The target is a DUF35 domain-containing protein from Bacillota.

Target sequence: MQKSIIRGYYEDLEQKKLIGKKCRKCGKITFPPTAICEHCGSREIDAFELSGEGELLFVSHSMAPPPNPRFNKIAPYAYGHVRLQEGVFVQGIITGVGIDPESLLEFYQKCPVKVVPDIIEAEGLSILAFKIK

Starting minibinder: QLYIEEITPSKEGEYVKAIADVEDENGKKFKITAELKKEGKFARITAYDSKSGKKLLEEIFPAFGEDSPNQASNFLLIHFF

Here is the predicted structure of the unmutated complex.
């Protein structure tokens, strides 16, 4: 039986846990929970729970259509890059932000803004999102 | 439906790269590769048949540059998995 890293990631989200990895060799945190440390290449990395709290660096709209067809029903959505308080960068859906040009421009101009995790349920998945604090 | 994934990050010069090993519901295996430049506006996404190594698809997607070693694997997760 082969364990899927991505399947485990979504199982943890169903439990409201955001799991990345912390490297035993270099001490740095990486996300998503890859097979090796994205900083130094070591396989000595351990599951590490992330707060999901940080700063939204910018916001934009989703691709049209989204590459993942399971996201068609929730598209279009706001999307952005977040720097978590733990220091790792995470890309994700942004909830509570309109996808019209005026709303996106307003929040883009306000960035960086504080965000907290907002795990949403869509198409049978628990999907990582962030909301403006 | 994809069941088993493994993401392996790497770097090549100013590119960050991630390779996802994926398997569909019929047991067929693929590799999906993302390549991004730190300050680029595009991601190159390439899919290969794992058994033959044959390129099945190559597409360019809009992306936002990020100076982090994990941007390619994160891009794959948020947009493809």
């Amino acid at each position: 039986m082969q364990k899927s890293i991505i399947r485990g990631y979504y199982e943890d989200l169903e439990q409201k846990k955001l799991i990345g990895k912390k490297c035993r060799k270099c001490g740095k945190i990486t996300f998503p929970p890859t097979a090796i440390c994205e900083h130094c290449g070591s396989r000595e990395i351990d599951a590490f729970e992330l707060s999901g709290e940080g700063e939204l660096l910018f916001v934009s709209h989703s691709m049209a259509p989204p590459p993942n067809p399971r996201f068609n029903k929730i598209a279009p959505y706001a999307y952005g890059h977040v720097r978590l308080q733990e220091g790792v960068f995470v890309q994700g859906i942004i909830t509570g932000v309109g996808i019209d040009p005026e709303s996106l421009l307003e929040f883009y101009q306000k960035c960086p803004v504080k965000v907290v995790p907002d795990i949403i349920e869509a198409e049978g998945l628990s999907i990582l999102a962030f909301k403006i604090k | 439906q994809l069941y088993i994934e493994e993401i392996t990050p790497s770097k090549e010069g100013e590119y960050v790269k991630a390779i996802a090993d994926v398997e569909d519901e019929n047991g067929k295996k693929f590799k999906i590769t993302a390549e991004l430049k730190k300050e680029g506006k595009f991601a190159r996404i390439t899919a290969y048949d794992s058994k033959s190594g044959k390129k099945l698809l190559e597409e360019i997607f809009p992306a936002f540059g990020e100076d982090s070693p994990n941007q390619a694997s994160n891009f794959l997760l948020i947009h493809f998995f």

Every structure and every effect on binding described here is a computed prediction, not a measurement.

The first variant combines E6A, in the binder's first strand, with F75S, in its helix, and is a poorer predicted binder than the starting design. Glu6 rests against target Ala35 and Phe75 against target Met63. Alanine only grazes the target, while serine trades the Met63 contact for a hydrogen bond to target Gln91, which may be poor compensation for lost nonpolar surface. The starting design remains the template, the best design so far.

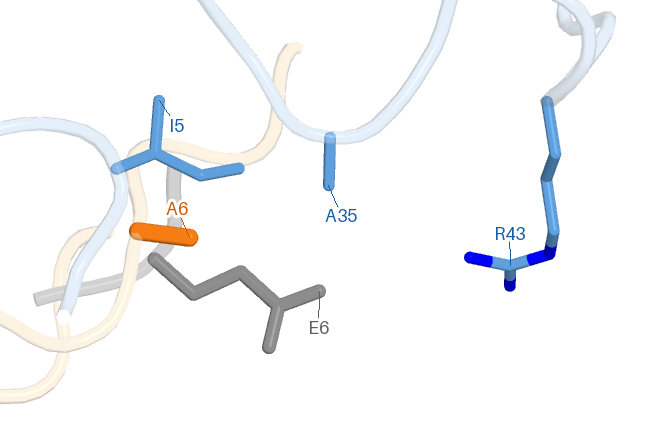
E6A near target Ile5, Ala35 and Arg43, with the old side chain gray, the new one orange and target residues blue. These views use one predicted model apiece and draw its polar contacts as dashes; a bond that most other predictions lack is treated as absent in the text.

E5D in the first strand and F81H at the C-terminus give a far better predicted binder. Where Glu5 hardly reaches the target, Asp5 makes backbone hydrogen bonds with target Ser4, Ile5 and Ile6 and a salt bridge with target Arg7, which binder Glu23 now also engages. Phe81 hydrogen-bonds through its backbone to target Tyr10 and Arg70; the smaller, more polar histidine lies against target Tyr10 and Leu125, with backbone bonds to target Asn68 and Arg70. Both ends of the binder look better anchored, though the credit cannot be divided. This becomes the template.

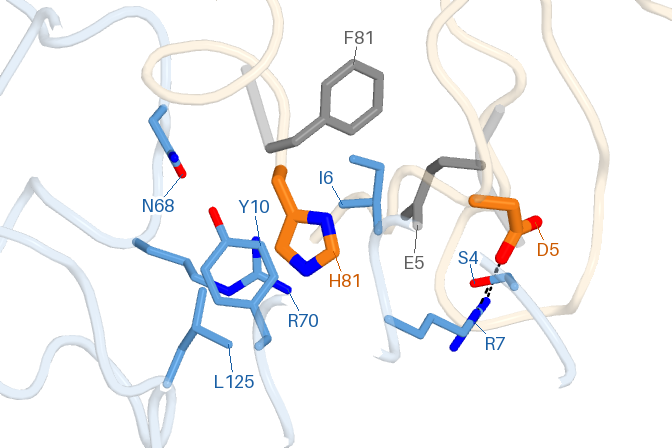
F81H and E5D with target Ser4, Ile6, Arg7, Tyr10, Asn68, Arg70 and Leu125.

With E66V in the loop before the helix and Q71E in the helix, the variant is about as good a predicted binder as the template, which is kept. Valine gives up Glu66's hydrogen bond to target His81 and its contact with target Phe89, so these seem dispensable. Position 71 holds target Gln91 through its backbone, which glutamate does equally well.

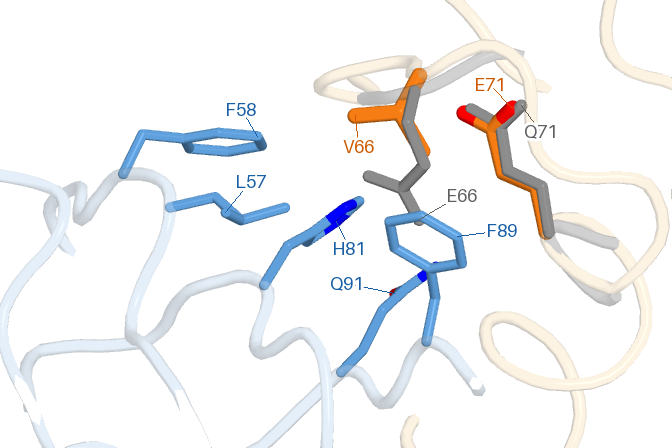
E66V and Q71E beside target Leu57, Phe58, His81, Phe89 and Gln91.

Two helix mutations, F75Y and L77I, make a much poorer predicted binder. Tyr75 loses the contact with target Met63. Leu77 fills a hydrophobic patch formed by target Ile6, Tyr9, Tyr10, Phe31 and Pro32; isoleucine gains a backbone bond to Tyr10 but misses Phe31, perhaps because it branches closer to the backbone.

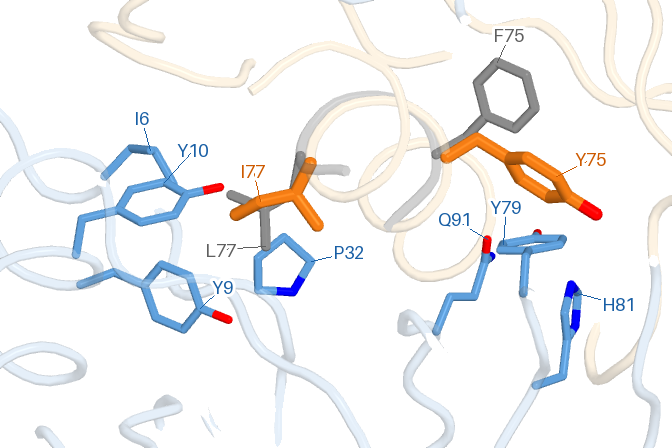
L77I and F75Y with target Ile6, Tyr9, Tyr10, Pro32, Tyr79, His81 and Gln91.

Pairing L2N, in the N-terminal loop, with D5E also yields a much poorer predicted binder. It cannot be placed reliably on the target, so its contacts are unknown. In the template, Leu2's backbone bonds to target Arg70 and Asp5 pairs with target Arg7. Glutamate keeps the charge and was present in the starting design, so it may not explain the whole loss.

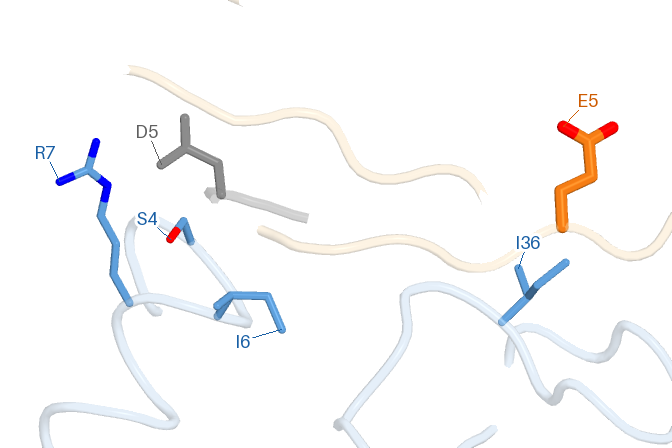
D5E overlaid on the template's pose, near target Ser4, Ile6, Arg7 and Ile36.

F75Y together with F80A, at the end of the helix, is a far poorer predicted binder. Tyr75 again leaves target Met63. Position 80 only brushes target Asn68 with either side chain, but neighbouring binder His79 loses its backbone bond to that residue, suggesting that the helix end shifts.

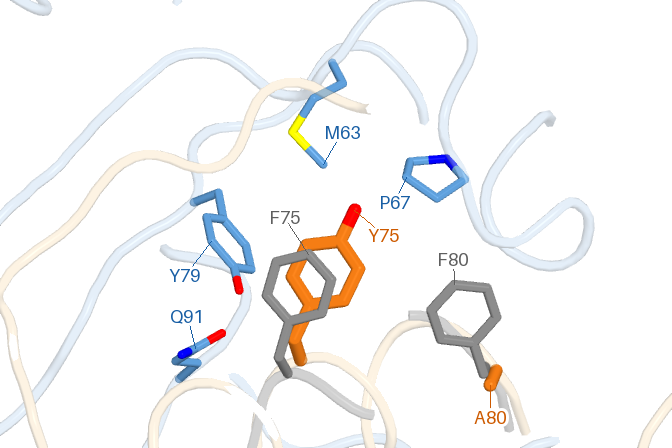
F75Y and F80A among target Met63, Pro67, Tyr79 and Gln91.

The variant carrying L2Y and F80H is a much poorer predicted binder, with no dependable binding mode. Leu2 reaches target Arg70 only through its backbone and Phe80 hardly meets the target, so the contacts do not explain this result.

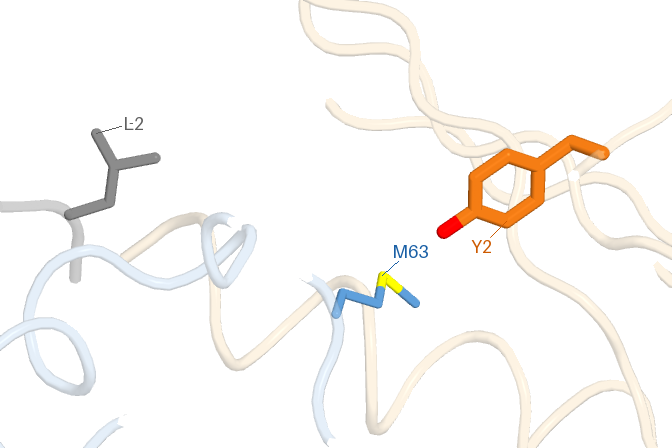
L2Y superimposed on the template's pose, with target Met63.

Combining E6K with F75V produces a far poorer predicted binder. Lys6 loses the contact with target Ala35, and Val75 the one with target Met63. The salt bridge from binder Glu23 to target Arg7 also disappears. A positive charge may be unwelcome near that arginine, and valine is probably too short to replace the ring.

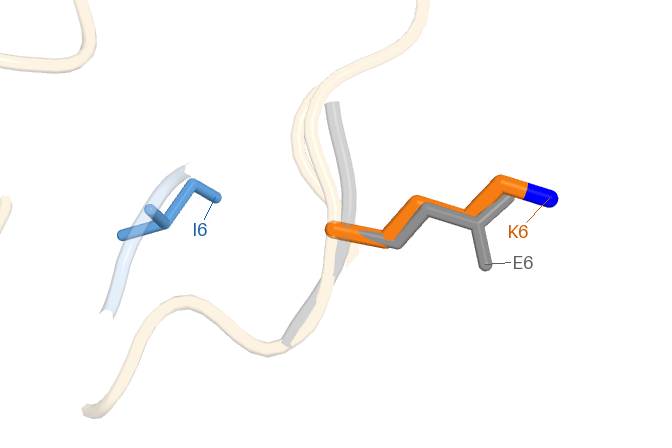
E6K and target Ile6, with the template laid onto the variant's pose.

E66V with the reversion H81F is a much poorer predicted binder. Val66 again drops the hydrogen bond to target His81. At the binder's C-terminus, Phe81 returns to its original backbone bonds and gives up the contacts with target Leu125 and Asn68. Since E66V was tolerated earlier alongside Q71E, losing the binder's histidine is the likelier cause.

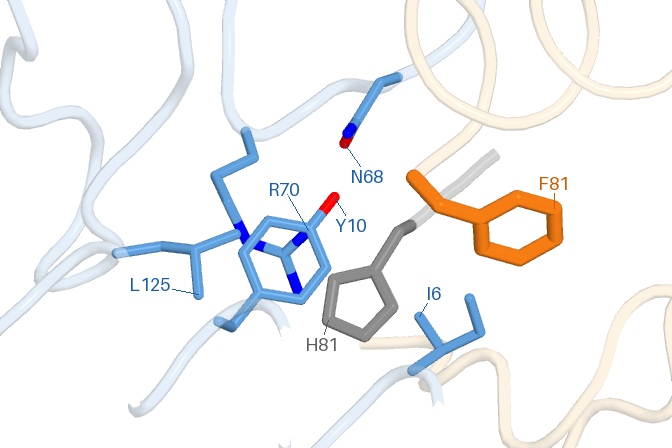
H81F with target Ile6, Tyr10, Asn68, Arg70 and Leu125.

A far poorer predicted binder results from D5H plus the helix mutation S73E, and its placement is uncertain. Histidine removes the negative charge facing target Arg7. Ser73 sits against target Pro32, where a longer, charged side chain may not fit.

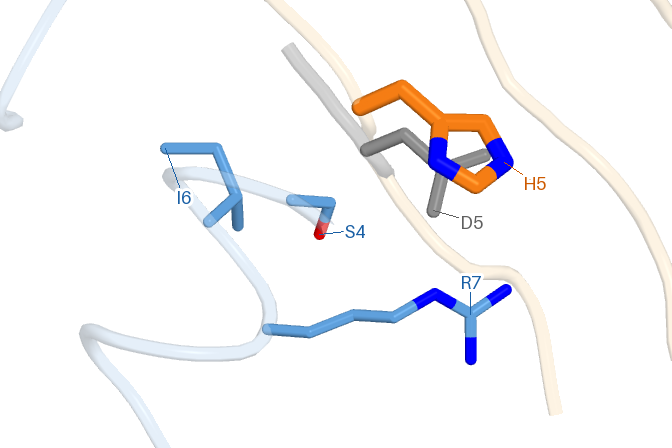
D5H mapped onto the template's pose, beside target Ser4, Ile6 and Arg7.

I7A, in the first strand, and F75Y make a much poorer predicted binder that finds no convincing position. Ile7 leans on target Ile6 and Thr34, and alanine would supply little of that surface. Every variant with Tyr75 has fared badly, although always with a second mutation.

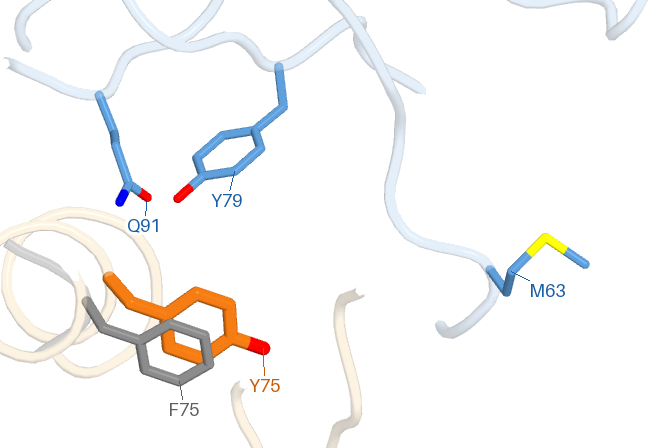
F75Y near target Met63, Tyr79 and Gln91.

With N70Q, at the start of the helix, and L77I, the design is a far poorer predicted binder and docks unreliably. Asn70 hydrogen-bonds to the backbone of target Phe31 and Phe89, a spacing that the longer glutamine may overshoot. Isoleucine also changes the shape offered to Leu77's hydrophobic patch.

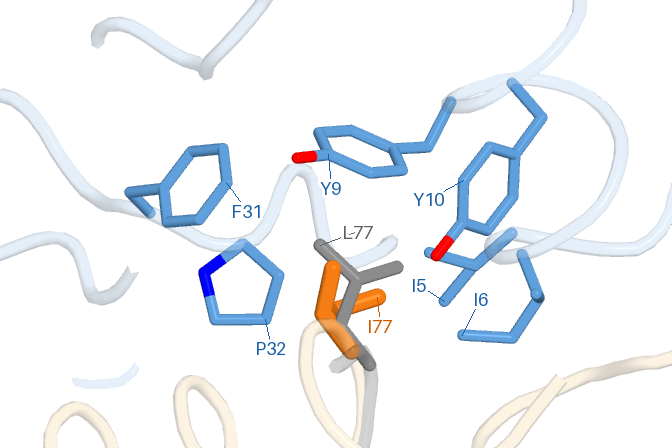
L77I against target Ile5, Ile6, Tyr9, Tyr10, Phe31 and Pro32.

D5N and L77V likewise give a much poorer predicted binder, without a trustworthy complex. Asparagine keeps aspartate's shape but cannot form a salt bridge with target Arg7. Valine is shorter than leucine and would probably leave the patch around target Phe31 underfilled.

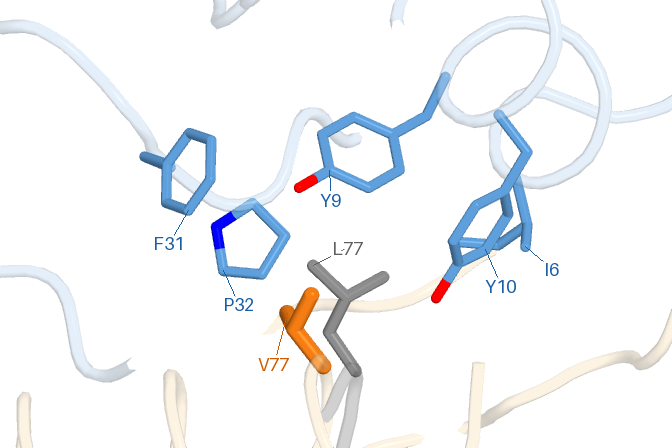
L77V with target Ile6, Tyr9, Tyr10, Phe31 and Pro32.

The variant with D5W and the loop mutation G65N is a far poorer predicted binder, its orientation unresolved. Tryptophan puts a bulky, neutral ring where Asp5 meets target Ser4 and Arg7. Gly65 only skims target Phe58 and His81, though its flexibility could matter to the loop.

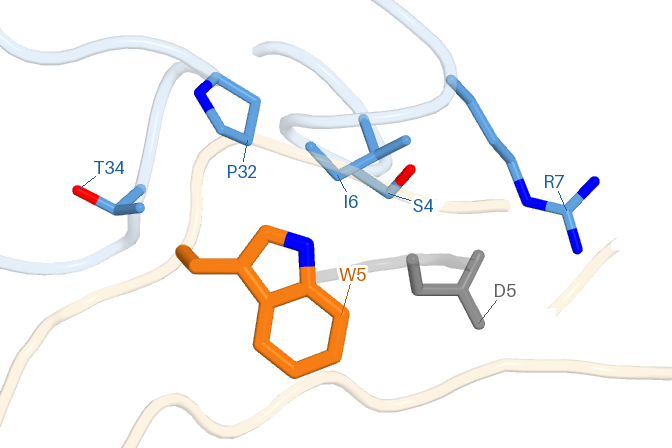
D5W placed on the template's pose, among target Ser4, Ile6, Arg7, Pro32 and Thr34.

Q1E at the N-terminus and N74W in the helix make a much poorer predicted binder, again with no reliable placement. Gln1 lies against target Arg70, which ought to suit glutamate. Asn74 hydrogen-bonds to the backbone of target Phe89 and Gln91, and tryptophan is unlikely to reproduce those bonds or fit the space.

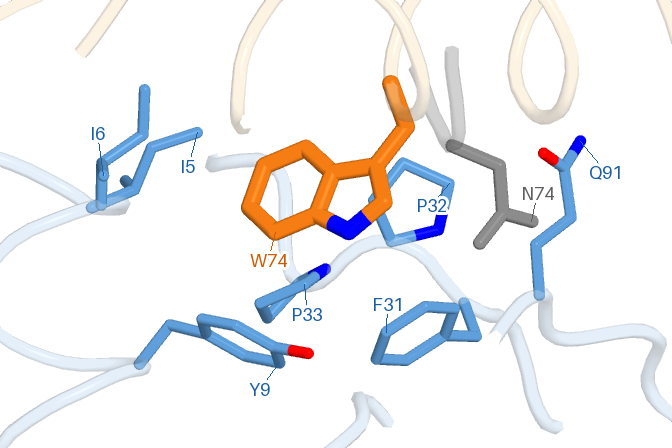
N74W with target Ile5, Ile6, Tyr9, Phe31, Pro32, Pro33 and Gln91.

Putting L2F with L77V gives a far poorer predicted binder whose contacts cannot be trusted. Phenylalanine could in principle keep Leu2's backbone bond to target Arg70. Valine again shortens the side chain facing target Tyr9 and Phe31, a plausible weakness shared by both L77V variants.

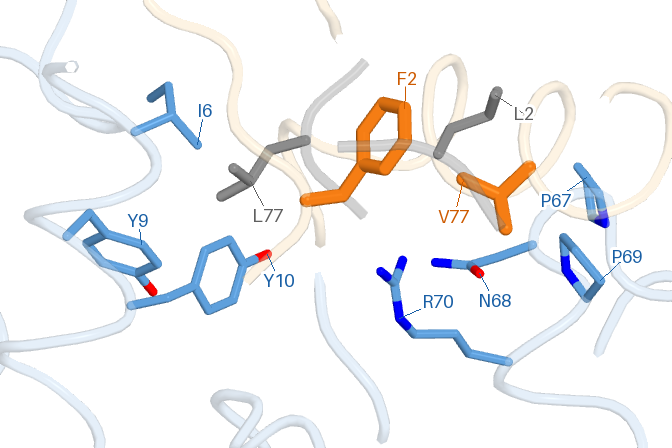
L77V and L2F overlaid on the template's pose, with target Ile6, Tyr9, Tyr10 and Pro67 through Arg70.

Y3L, in the first strand, plus N70T is a much poorer predicted binder, and no clear binding mode emerges. Leucine removes the aromatic ring lying against target Arg7. Threonine replaces the amide that bonds to target Phe31 and Phe89 with a branched side chain that may crowd the site.

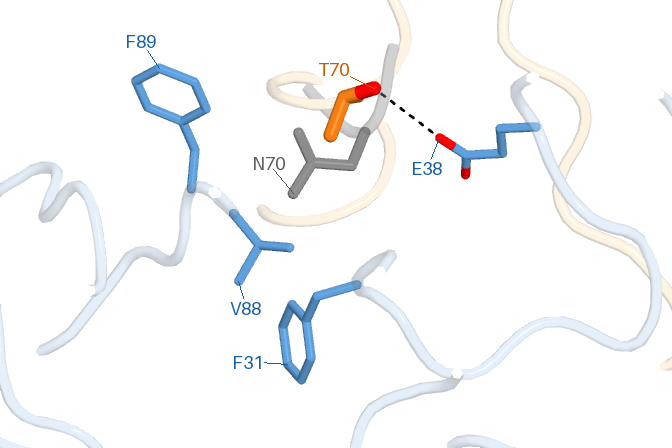
N70T beside target Phe31, Glu38, Val88 and Phe89.

F64Y, in the loop before the helix, and N70S make a better predicted binder. Phe64 touches target Phe58 and has a backbone bond to target His81. Tyrosine loses that bond but spreads across target Phe58, Ser60 and Tyr79 and hydrogen-bonds to Ser60, suiting a surface that is both aromatic and polar. Ser70 gives up Asn70's hydrogen bonds, so they are evidently not essential, and binder Asn74 now bonds to the backbone of target Phe31. The new contacts point to tyrosine as the source of the gain, although neither mutation is tested alone. This becomes the template.

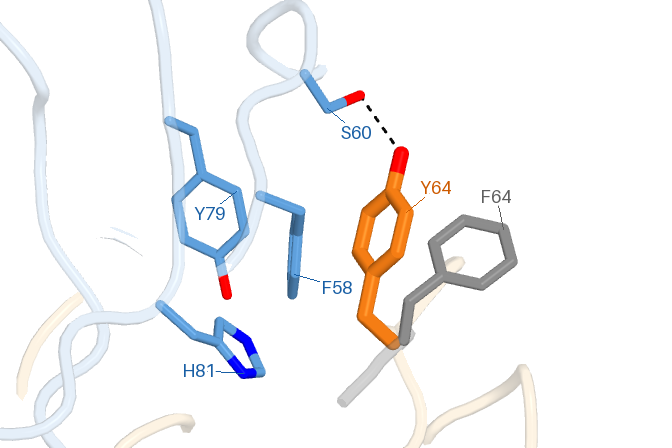
F64Y with target Phe58, Ser60, Tyr79 and His81.

The helix mutations S73M and I78F yield a far poorer predicted binder that cannot be positioned with confidence. Ser73 is close against target Pro32, and Ile78 nestles among target Phe71, Tyr79 and Gly92. Both replacements are larger and may push the helix away.

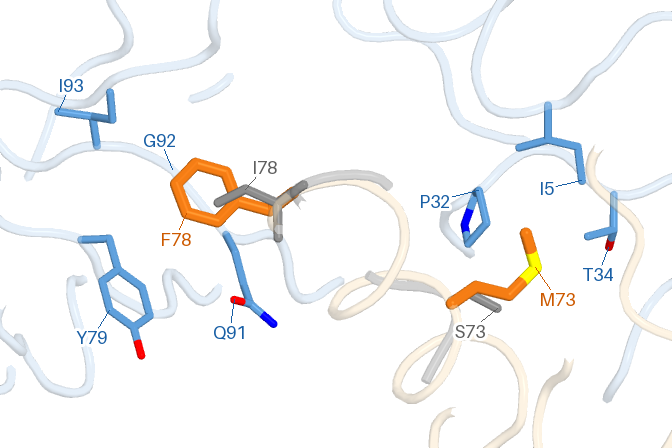
I78F and S73M among target Ile5, Pro32, Thr34, Tyr79, Gln91, Gly92 and Ile93.

The best design overall carries E5D, F64Y, N70S and F81H. It is a far better predicted binder than the starting design, and its interface is modelled with confidence.

Final sequence: QLYIDEITPSKEGEYVKAIADVEDENGKKFKITAELKKEGKFARITAYDSKSGKKLLEEIFPAYGEDSPSQASNFLLIHFH

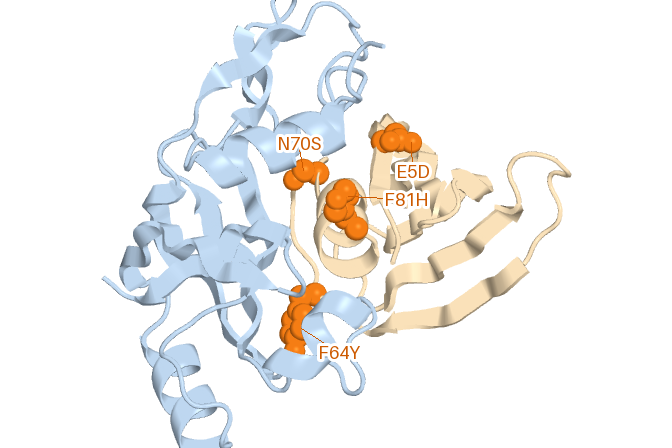
The final complex, with the target pale blue, the binder pale orange and side chains that differ from the start as orange spheres.

The predictions favor a binder that holds this target with a strand, a helix and the loop leading into that helix. The strand wants a short acid at position 5, facing target Arg7, and a substantial hydrophobic residue at 7, against target Ile6 and Thr34. The helix is best served by Leu77 in the patch around target Tyr9 and Phe31, Phe75 against target Met63, Ile78 beside target Tyr79, and Asn74 bonding to the target's backbone. Small serines suit binder positions 70 and 73. Tyrosine at 64 is favored near target Ser60, and histidine at 81 against target Tyr10 and Leu125, while binder positions 66 and 71 appear more forgiving.

Because all the mutations come in pairs, these preferences are inferences. They argue against removing the charge at binder position 5, replacing Phe75, putting isoleucine or valine at 77, or adding bulk at 73, 74 and 78.